The target was a DUF2158 domain-containing protein from Acinetobacter.

Target sequence: MGIQAEVSFQPGDVVKLKSGGVKMTVSHQTSADSYFCVWFNKNDDLQSTTVKVNVLEACKEPERSQAAPLKTQHSW

Starting nanobody sequence: QVQLVESGGGLVQAGGSLRLSCAASGSISSHYYVGWYRQAPGKQRELVATILLGTIITYADSVKGRFTISRDNAKNTVYLQMNSLKPEDTAVYYCRHTDFLEHYMEDYWGQGTQVTVSS

The predicted pose of the binder on its target:
Amino acid sequence: MGIQAEVSFQPGDVVKLKSGGVKMTVSHQTSADSYFCVWFNKNDDLQSTTVKVNVLEACKEPERSQAAPLKTQHSW
Amino acid sequence: QVQLVESGGGLVQAGGSLRLSCAASGSISSHYYVGWYRQAPGKQRELVATILLGTIITYADSVKGRFTISRDNAKNTVYLQMNSLKPEDTAVYYCRHTDFLEHYMEDYWGQGTQVTVSS
């Protein structure tokens, strides 16, 4: 109870289940301990799920730009 | 109930520019996905440009550097600036808006606007 008060996510954060799986983007908090997350499957279909914060981990590790041809570096 | 009003399509010469607009009336979610898709005759509909949660922008490889997606949050309107247009950009362009609610998504599509690029 309250243990996870220091663990929170923001819209746009990239996360995955601690057990592995697809990377998801956090949309918003749905309850005290849960987040609505979205991702695209291989067919470019938008998917969503609501998951508890304690089963998520951040995927913010900087990688070498391995994302092959995606160049989405436009500033706002 | 969200309604999408698309505008800005038309006929343009190769190398020209068009700006598509997609105004969402009645949208209430601050958490959303917006995308532009296109479908040419005899081809599958393809993703062109997206904004996820207002900040995550993605482009199809075929339009990178030529198209720019943007949103005016105050007007709840999404734009697609299309520059350096080519005949292969000829298609019906569709606006998609997906609201992220507590436990599900509500998905809305425009009726499409024709873009024709002549040589």

Nothing was tested at the bench: the structures and all effects on binding are a model's predictions.

## Step 1: Gly54→Trp/Thr98→Val

The double replacement Gly54→Trp/Thr98→Val (numbered sequentially along the nanobody) gave a predicted gain and became the parent sequence. In CDR2, neither glycine nor tryptophan at position 54 made a lasting contact with the target. In CDR3, Val98 lay against the target's Leu46, as threonine had. Valine has a methyl in place of threonine's hydroxyl, which may suit a leucine neighbour better, although this step could not separate the two replacements.

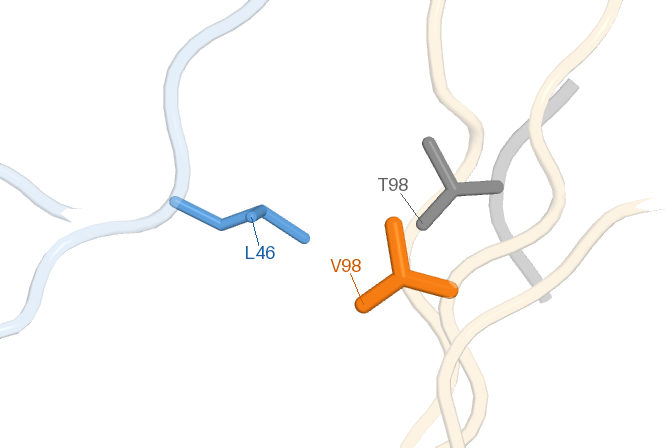
Thr98→Val beside target Leu46, with the old side chain in gray, the new one in orange and target residues in blue. In every panel, a dashed line is a polar contact in that particular model; the discussion ignores those that don't recur across predictions.

## Step 2: Leu101→Asp/Glu102→His

With Leu101→Asp/Glu102→His, the modelled interface deteriorated sharply. In the parent sequence, the backbone of Leu101 in CDR3 hydrogen-bonded to target His28, while Glu102 rested on target Thr30. The variant could not be placed reliably on the target. Aspartate retains the backbone groups needed for that bond, so any harm it did may have come from its charge or an altered loop shape.

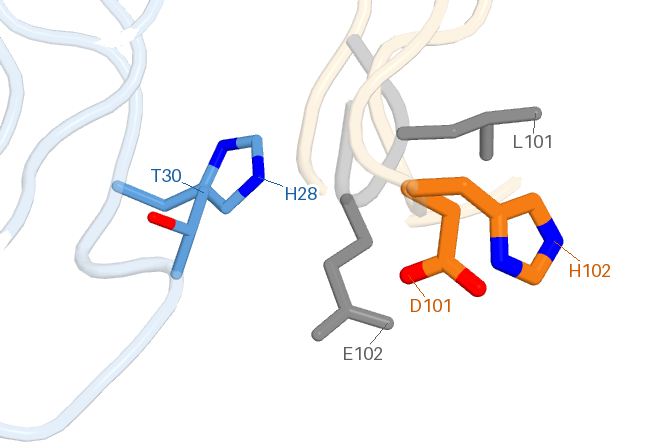
Leu101→Asp/Glu102→His with target His28 and Thr30.

## Step 3: His31→Gln/Glu102→Tyr

His31→Gln/Glu102→Tyr came out far behind in the prediction. His31, in CDR1, had nestled against the target's Pro11, Ser27 and His28 and hydrogen-bonded to the Ser27 backbone. Glutamine can form hydrogen bonds but lacks a flat ring, and tyrosine may have been too bulky beside target Thr30. Either could explain why no dependable binding mode emerged.

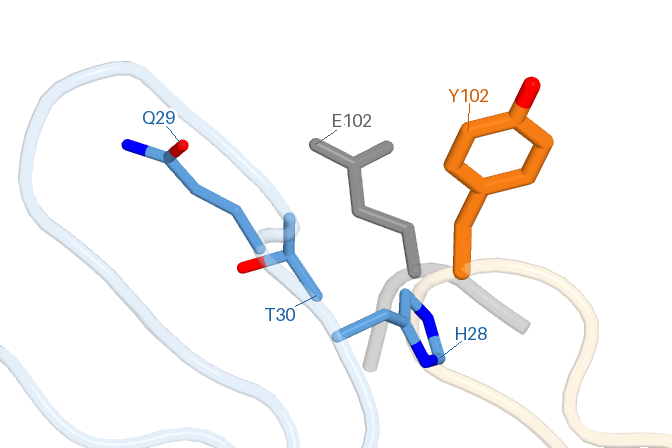
Glu102→Tyr near target His28, Gln29 and Thr30.

## Step 4: His31→Gly

On its own, His31→Gly produced a large predicted loss. Glycine removed the ring that had met target Pro11, Ser27 and His28, and the model no longer settled on a complex. The histidine side chain therefore appeared important, though glycine may also have loosened CDR1.

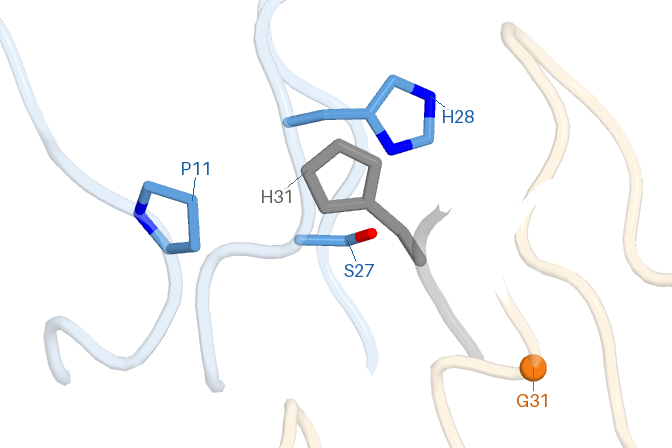
His31→Gly, laid onto the parent's pose, with target Pro11, Ser27 and His28.

## Step 5: Leu101→Ile/Glu102→Asp

Leu101→Ile/Glu102→Asp performed about as well as the parent sequence in silico and was not kept. The nanobody shifted: Ile101 only grazed target His28, and the backbone hydrogen bond to that residue now came from Asp102, which lacked glutamate's contact with target Thr30. The loop apparently absorbed these conservative replacements by finding another way to hold His28.

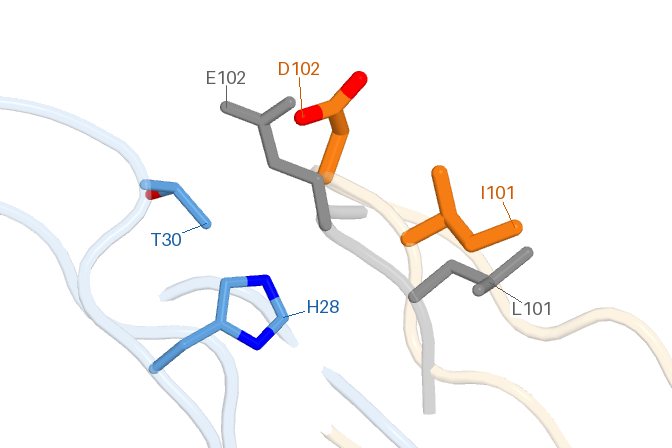
Leu101→Ile/Glu102→Asp beside target His28 and Thr30.

## Step 6: Leu53→Arg/Leu101→Arg

Leu53→Arg/Leu101→Arg was predicted to diminish binding severely. Leu53 in CDR2 had leaned on target Ser27, next to the His28 held by Leu101. Placing long, charged side chains against this stretch of strand probably carried a cost in crowding and lost hydration, and the variant's position on the target became uncertain.

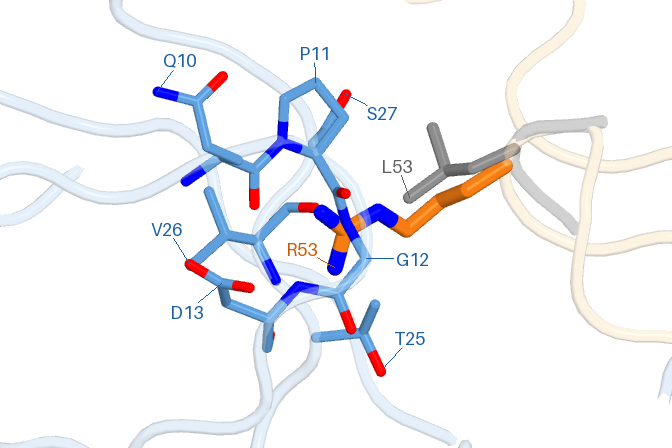
Leu53→Arg, superimposed on the parent's pose, near target Gln10 to Asp13 and Thr25 to Ser27.

## Step 7: Ile57→Val/Tyr104→Glu

The prediction was essentially unchanged by Ile57→Val/Tyr104→Glu, and the parent sequence stayed. Ile57 in CDR2 had touched target Leu70; in the shifted complex, valine only brushed target Arg64. Position 104 in CDR3 skimmed target Phe36 as either tyrosine or glutamate, which suggested that its ring was not essential.

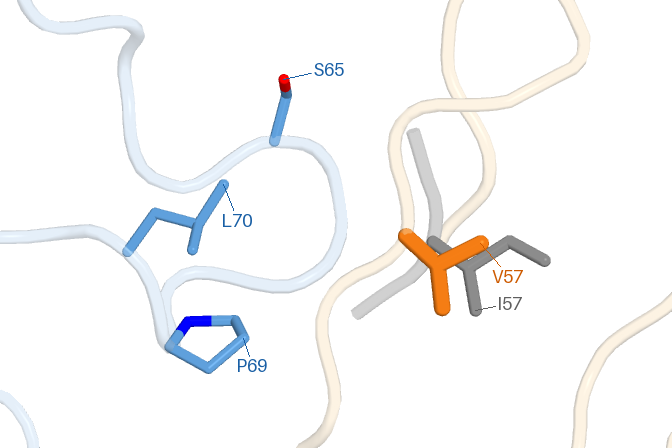
Ile57→Val with target Ser65, Pro69 and Leu70.

## Step 8: Tyr33→Ser/Phe100→Trp

Tyr33→Ser/Phe100→Trp underperformed heavily in silico. Tyr33 in CDR1 had covered the target's Phe40 and Leu46, and Phe100 in CDR3 had sat among its Ser27, Phe36, Val38 and Leu46. Serine would leave part of this hydrophobic patch bare, while tryptophan might overfill another part. No convincing complex was found.

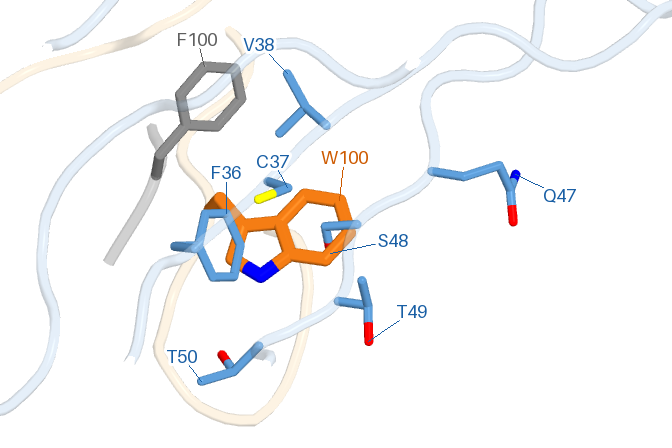
Phe100→Trp, overlaid on the parent's pose, with target Phe36 to Val38 and Gln47 to Thr50.

## Step 9: Tyr33→His/Thr55→Ile

A large predicted loss followed Tyr33→His/Thr55→Ile, and the binding mode became unclear. Histidine keeps a ring at position 33, but a smaller, more polar one that is plausibly a poorer match for target Phe40 and Leu46. Thr55 in CDR2 had lain against target Lys71, and its replacement could also have contributed.

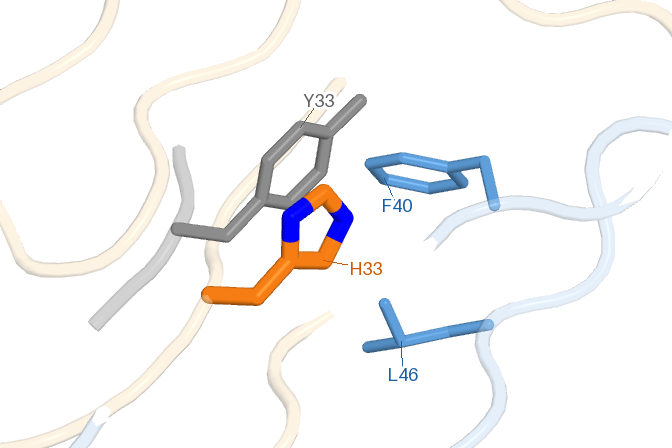
Tyr33→His facing target Phe40 and Leu46.

## Step 10: Thr55→Ser

Thr55→Ser came out level in the prediction and was not carried forward. Serine, one methyl group smaller, gave up the contact with target Lys71 and formed no stable substitute. That contact thus seemed to contribute little.

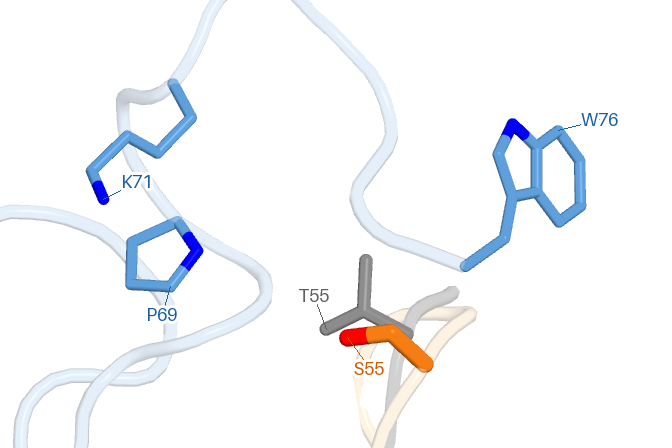
Thr55→Ser near target Pro69, Lys71 and Trp76.

## Step 11: Glu102→Leu

The modelled interface improved with Glu102→Leu, which joined the parent sequence. Leucine preserved the contact with target Thr30 and added a backbone hydrogen bond to target His28. Because that bond uses the main chain, the side chain presumably helped indirectly: an uncharged group of moderate size may have settled against threonine's methyl and positioned the loop along the strand.

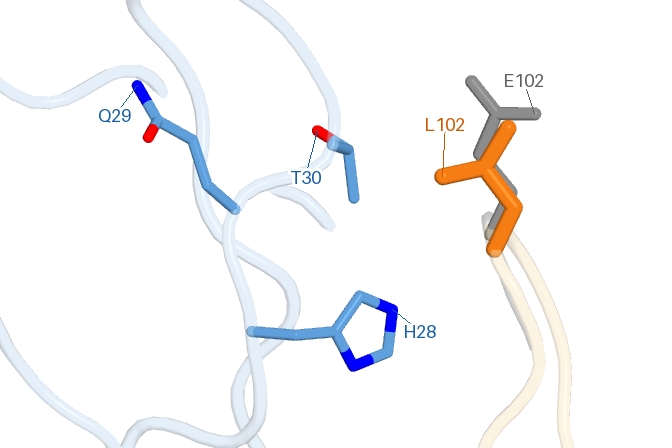
Glu102→Leu alongside target His28, Gln29 and Thr30.

## Step 12: Leu102→Asn/Tyr104→Val

Leu102→Asn/Tyr104→Val fell far behind the new parent sequence in the prediction, with no trustworthy placement on the target. Asparagine is more polar than leucine and may have fitted target Thr30 less well. Tyr104 had made only glancing contact with target Phe36, but a β-branched valine there could have changed the shape of CDR3.

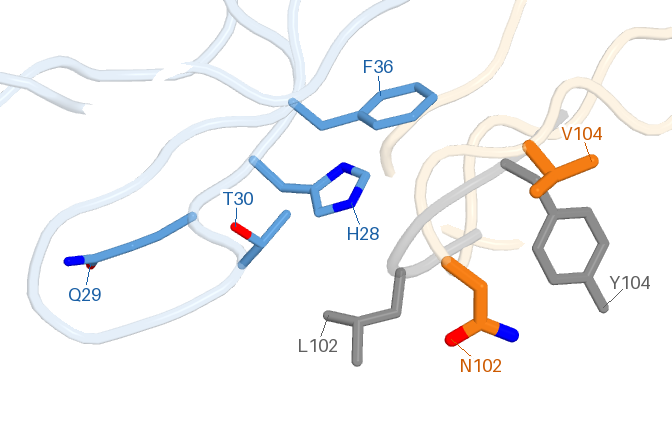
Leu102→Asn/Tyr104→Val, laid onto the parent's pose, with target His28, Gln29, Thr30 and Phe36.

## Step 13: Trp54→Gly/Asp107→Ser

Trp54→Gly/Asp107→Ser was predicted to boost binding and became the parent sequence, restoring the original glycine. Trp54 had by then come to rest on target Pro11, a contact that glycine lost, and position 107 in CDR3 had no persistent target partner before or after. Elsewhere, framework Leu47 gained a contact with target Asp44, while His31 lost its hydrogen bond to the target's Ser27 backbone. These contacts did not clearly explain the gain.

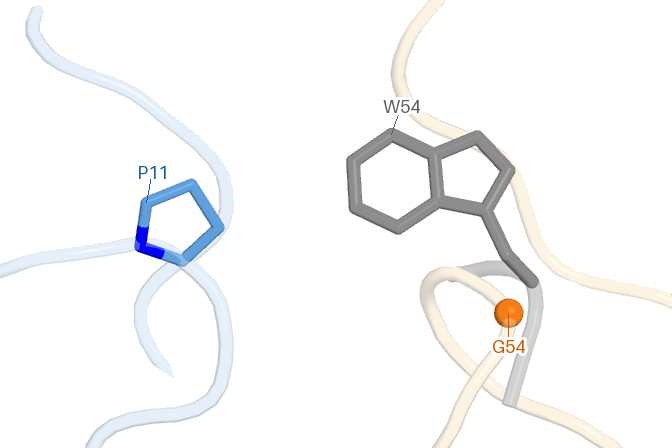
Trp54→Gly next to target Pro11.

## Step 14: His31→Ile/Tyr104→Gly

The modelled interface deteriorated greatly under His31→Ile/Tyr104→Gly. Ile31 still met target His28 but lost histidine's contact with target Pro11, perhaps because a branched chain could not span the two as the ring had. Gly104 remained marginal to target Phe36, though its flexibility may have added to the loss.

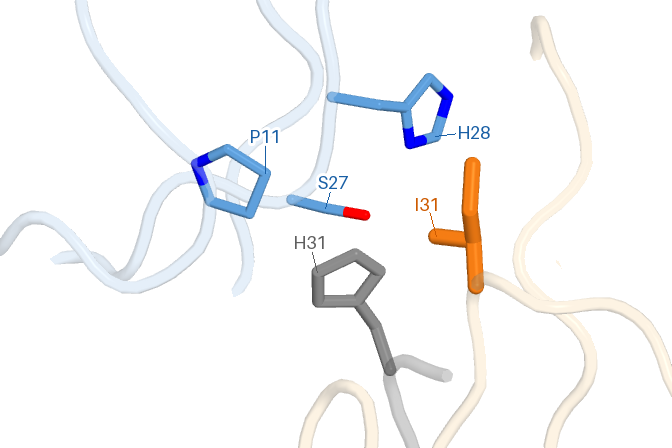
His31→Ile with target Pro11, Ser27 and His28.

## Step 15: Leu102→Ser

The single replacement Leu102→Ser caused a steep predicted loss and left the complex poorly defined. Serine could in principle make the same backbone bond to target His28, but offers little surface to target Thr30. Leucine's side chain probably helped hold the loop in place, although the short aspartate had been tolerated alongside Ile101 in a shifted complex.

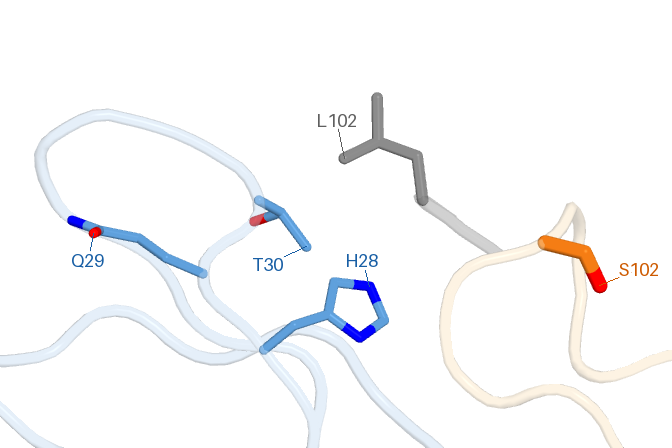
Leu102→Ser, superimposed on the parent's pose, near target His28, Gln29 and Thr30.

## Step 16: Phe100→Glu/Met105→Leu

Phe100→Glu/Met105→Leu underperformed by a wide margin in silico, yielding no credible complex. Phe100 and Met105 had shared the target's Phe36 and Leu46, with methionine extending to its Gln47 and Ser48. Glutamate would bury a charge in this hydrophobic patch, the likelier problem, but branched leucine might also have lacked methionine's reach.

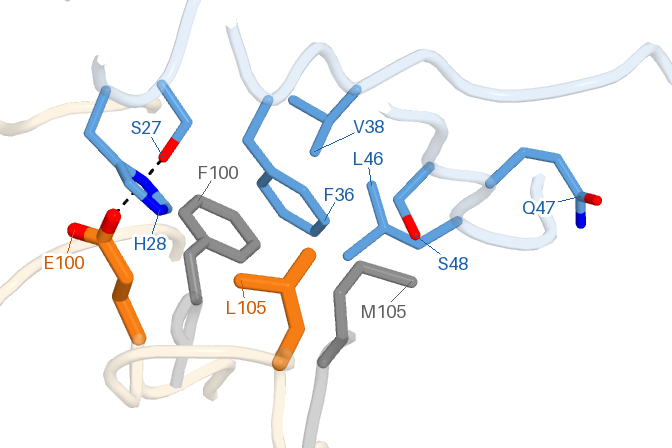
Phe100→Glu/Met105→Leu with target Ser27, His28, Phe36, Val38, Leu46, Gln47 and Ser48.

## Step 17: Ile56→Leu/Arg96→Ile

Ile56→Leu/Arg96→Ile was predicted to diminish binding drastically, and the model could not orient the nanobody with any certainty. Ile56 in CDR2 had sat against target Gly12, while Arg96, at the base of CDR3, had scarcely reached target Leu46. Such modest contacts did not account for the result, so an effect on the nanobody's own loops was possible.

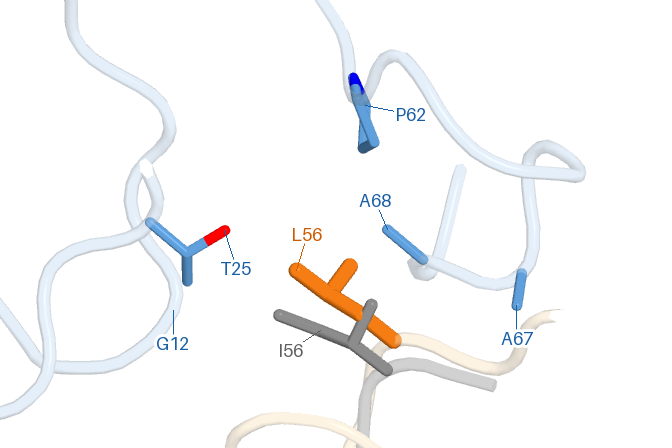
Ile56→Leu, overlaid on the parent's pose, with target Gly12, Thr25, Pro62, Ala67 and Ala68.

## Step 18: His31→Asn

His31→Asn came out behind in the prediction. Where histidine had pressed against target Pro11 and His28, asparagine only brushed target Ser27 and His28. The nanobody shifted, and its Leu47 lost contact with target Asp44. Asparagine can mimic some of histidine's hydrogen bonding, so the loss suggested that the ring's shape mattered.

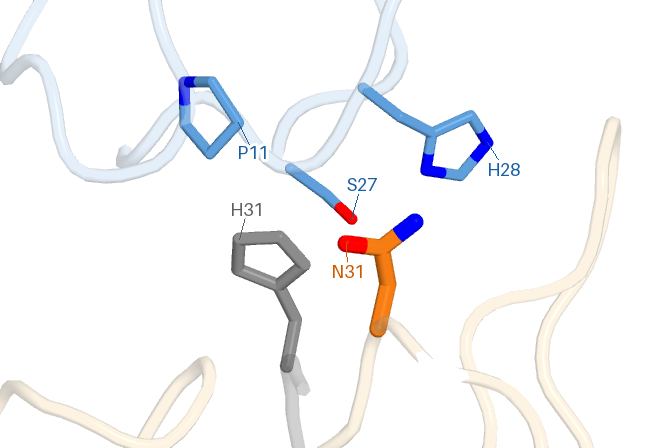
His31→Asn beside target Pro11, Ser27 and His28.

## Step 19: Leu52→Ile/Tyr104→Lys

With Leu52→Ile/Tyr104→Lys, the predicted loss was large and no binding mode stood out. Leu52 in CDR2 had fitted against target Thr25 and Val38, and isoleucine, branching closer to the backbone, may have spoiled that fit. Lysine also brought a positive charge to the fringe of target Phe36, so the cause remained open.

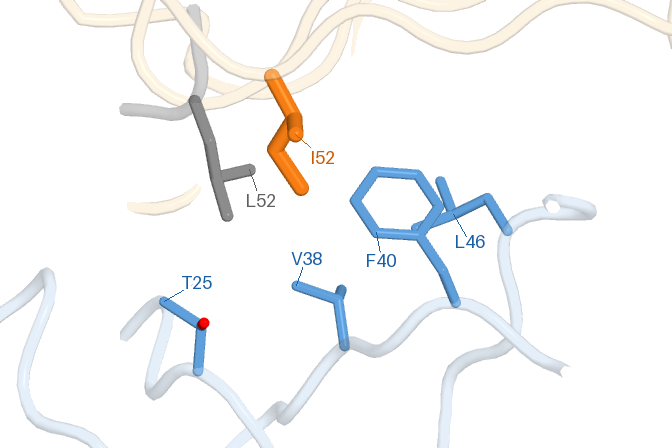
Leu52→Ile with target Thr25, Val38, Phe40 and Leu46.

## The resulting design

The best design was the parent sequence from step 13, which differed from the start by Thr98→Val/Glu102→Leu/Asp107→Ser. It far outperformed the starting nanobody in silico, although its modelled interface was only moderately certain.

Final nanobody sequence: QVQLVESGGGLVQAGGSLRLSCAASGSISSHYYVGWYRQAPGKQRELVATILLGTIITYADSVKGRFTISRDNAKNTVYLQMNSLKPEDTAVYYCRHVDFLLHYMESYWGQGTQVTVSS

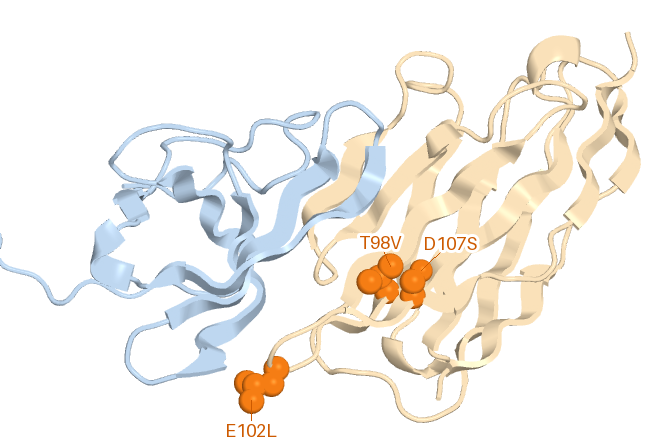
The final complex, with the target in pale blue, the nanobody in pale orange and the side chains that differ from the start as orange spheres.

## What the predictions favored

The predictions favored aromatic and aliphatic cover for the target's hydrophobic patch of Phe36, Val38, Phe40 and Leu46, supplied by the nanobody's Tyr33, Leu52, Val98, Phe100 and Met105. These positions were only changed in pairs, so their individual importance was inferred.

Along the target's Ser27 to Thr30, the best-supported preferences were histidine at nanobody position 31, bridging target Pro11 and His28, and leucine at 102, lying against target Thr30. The backbones of Leu101 and Leu102 hydrogen-bonded to target His28, while Leu53 covered target Pro11 and Ser27. Leu47, Ile56 and Thr58 added contacts with the target's Asp44, Gly12 and Arg64, respectively.

The predictions argued against replacing His31 or shrinking Leu102 to serine. On the weaker evidence of paired replacements, they also disfavored charges at nanobody positions 53, 100 and 101, smaller polar residues at 33, tryptophan at 100 and aromatic rings at 102.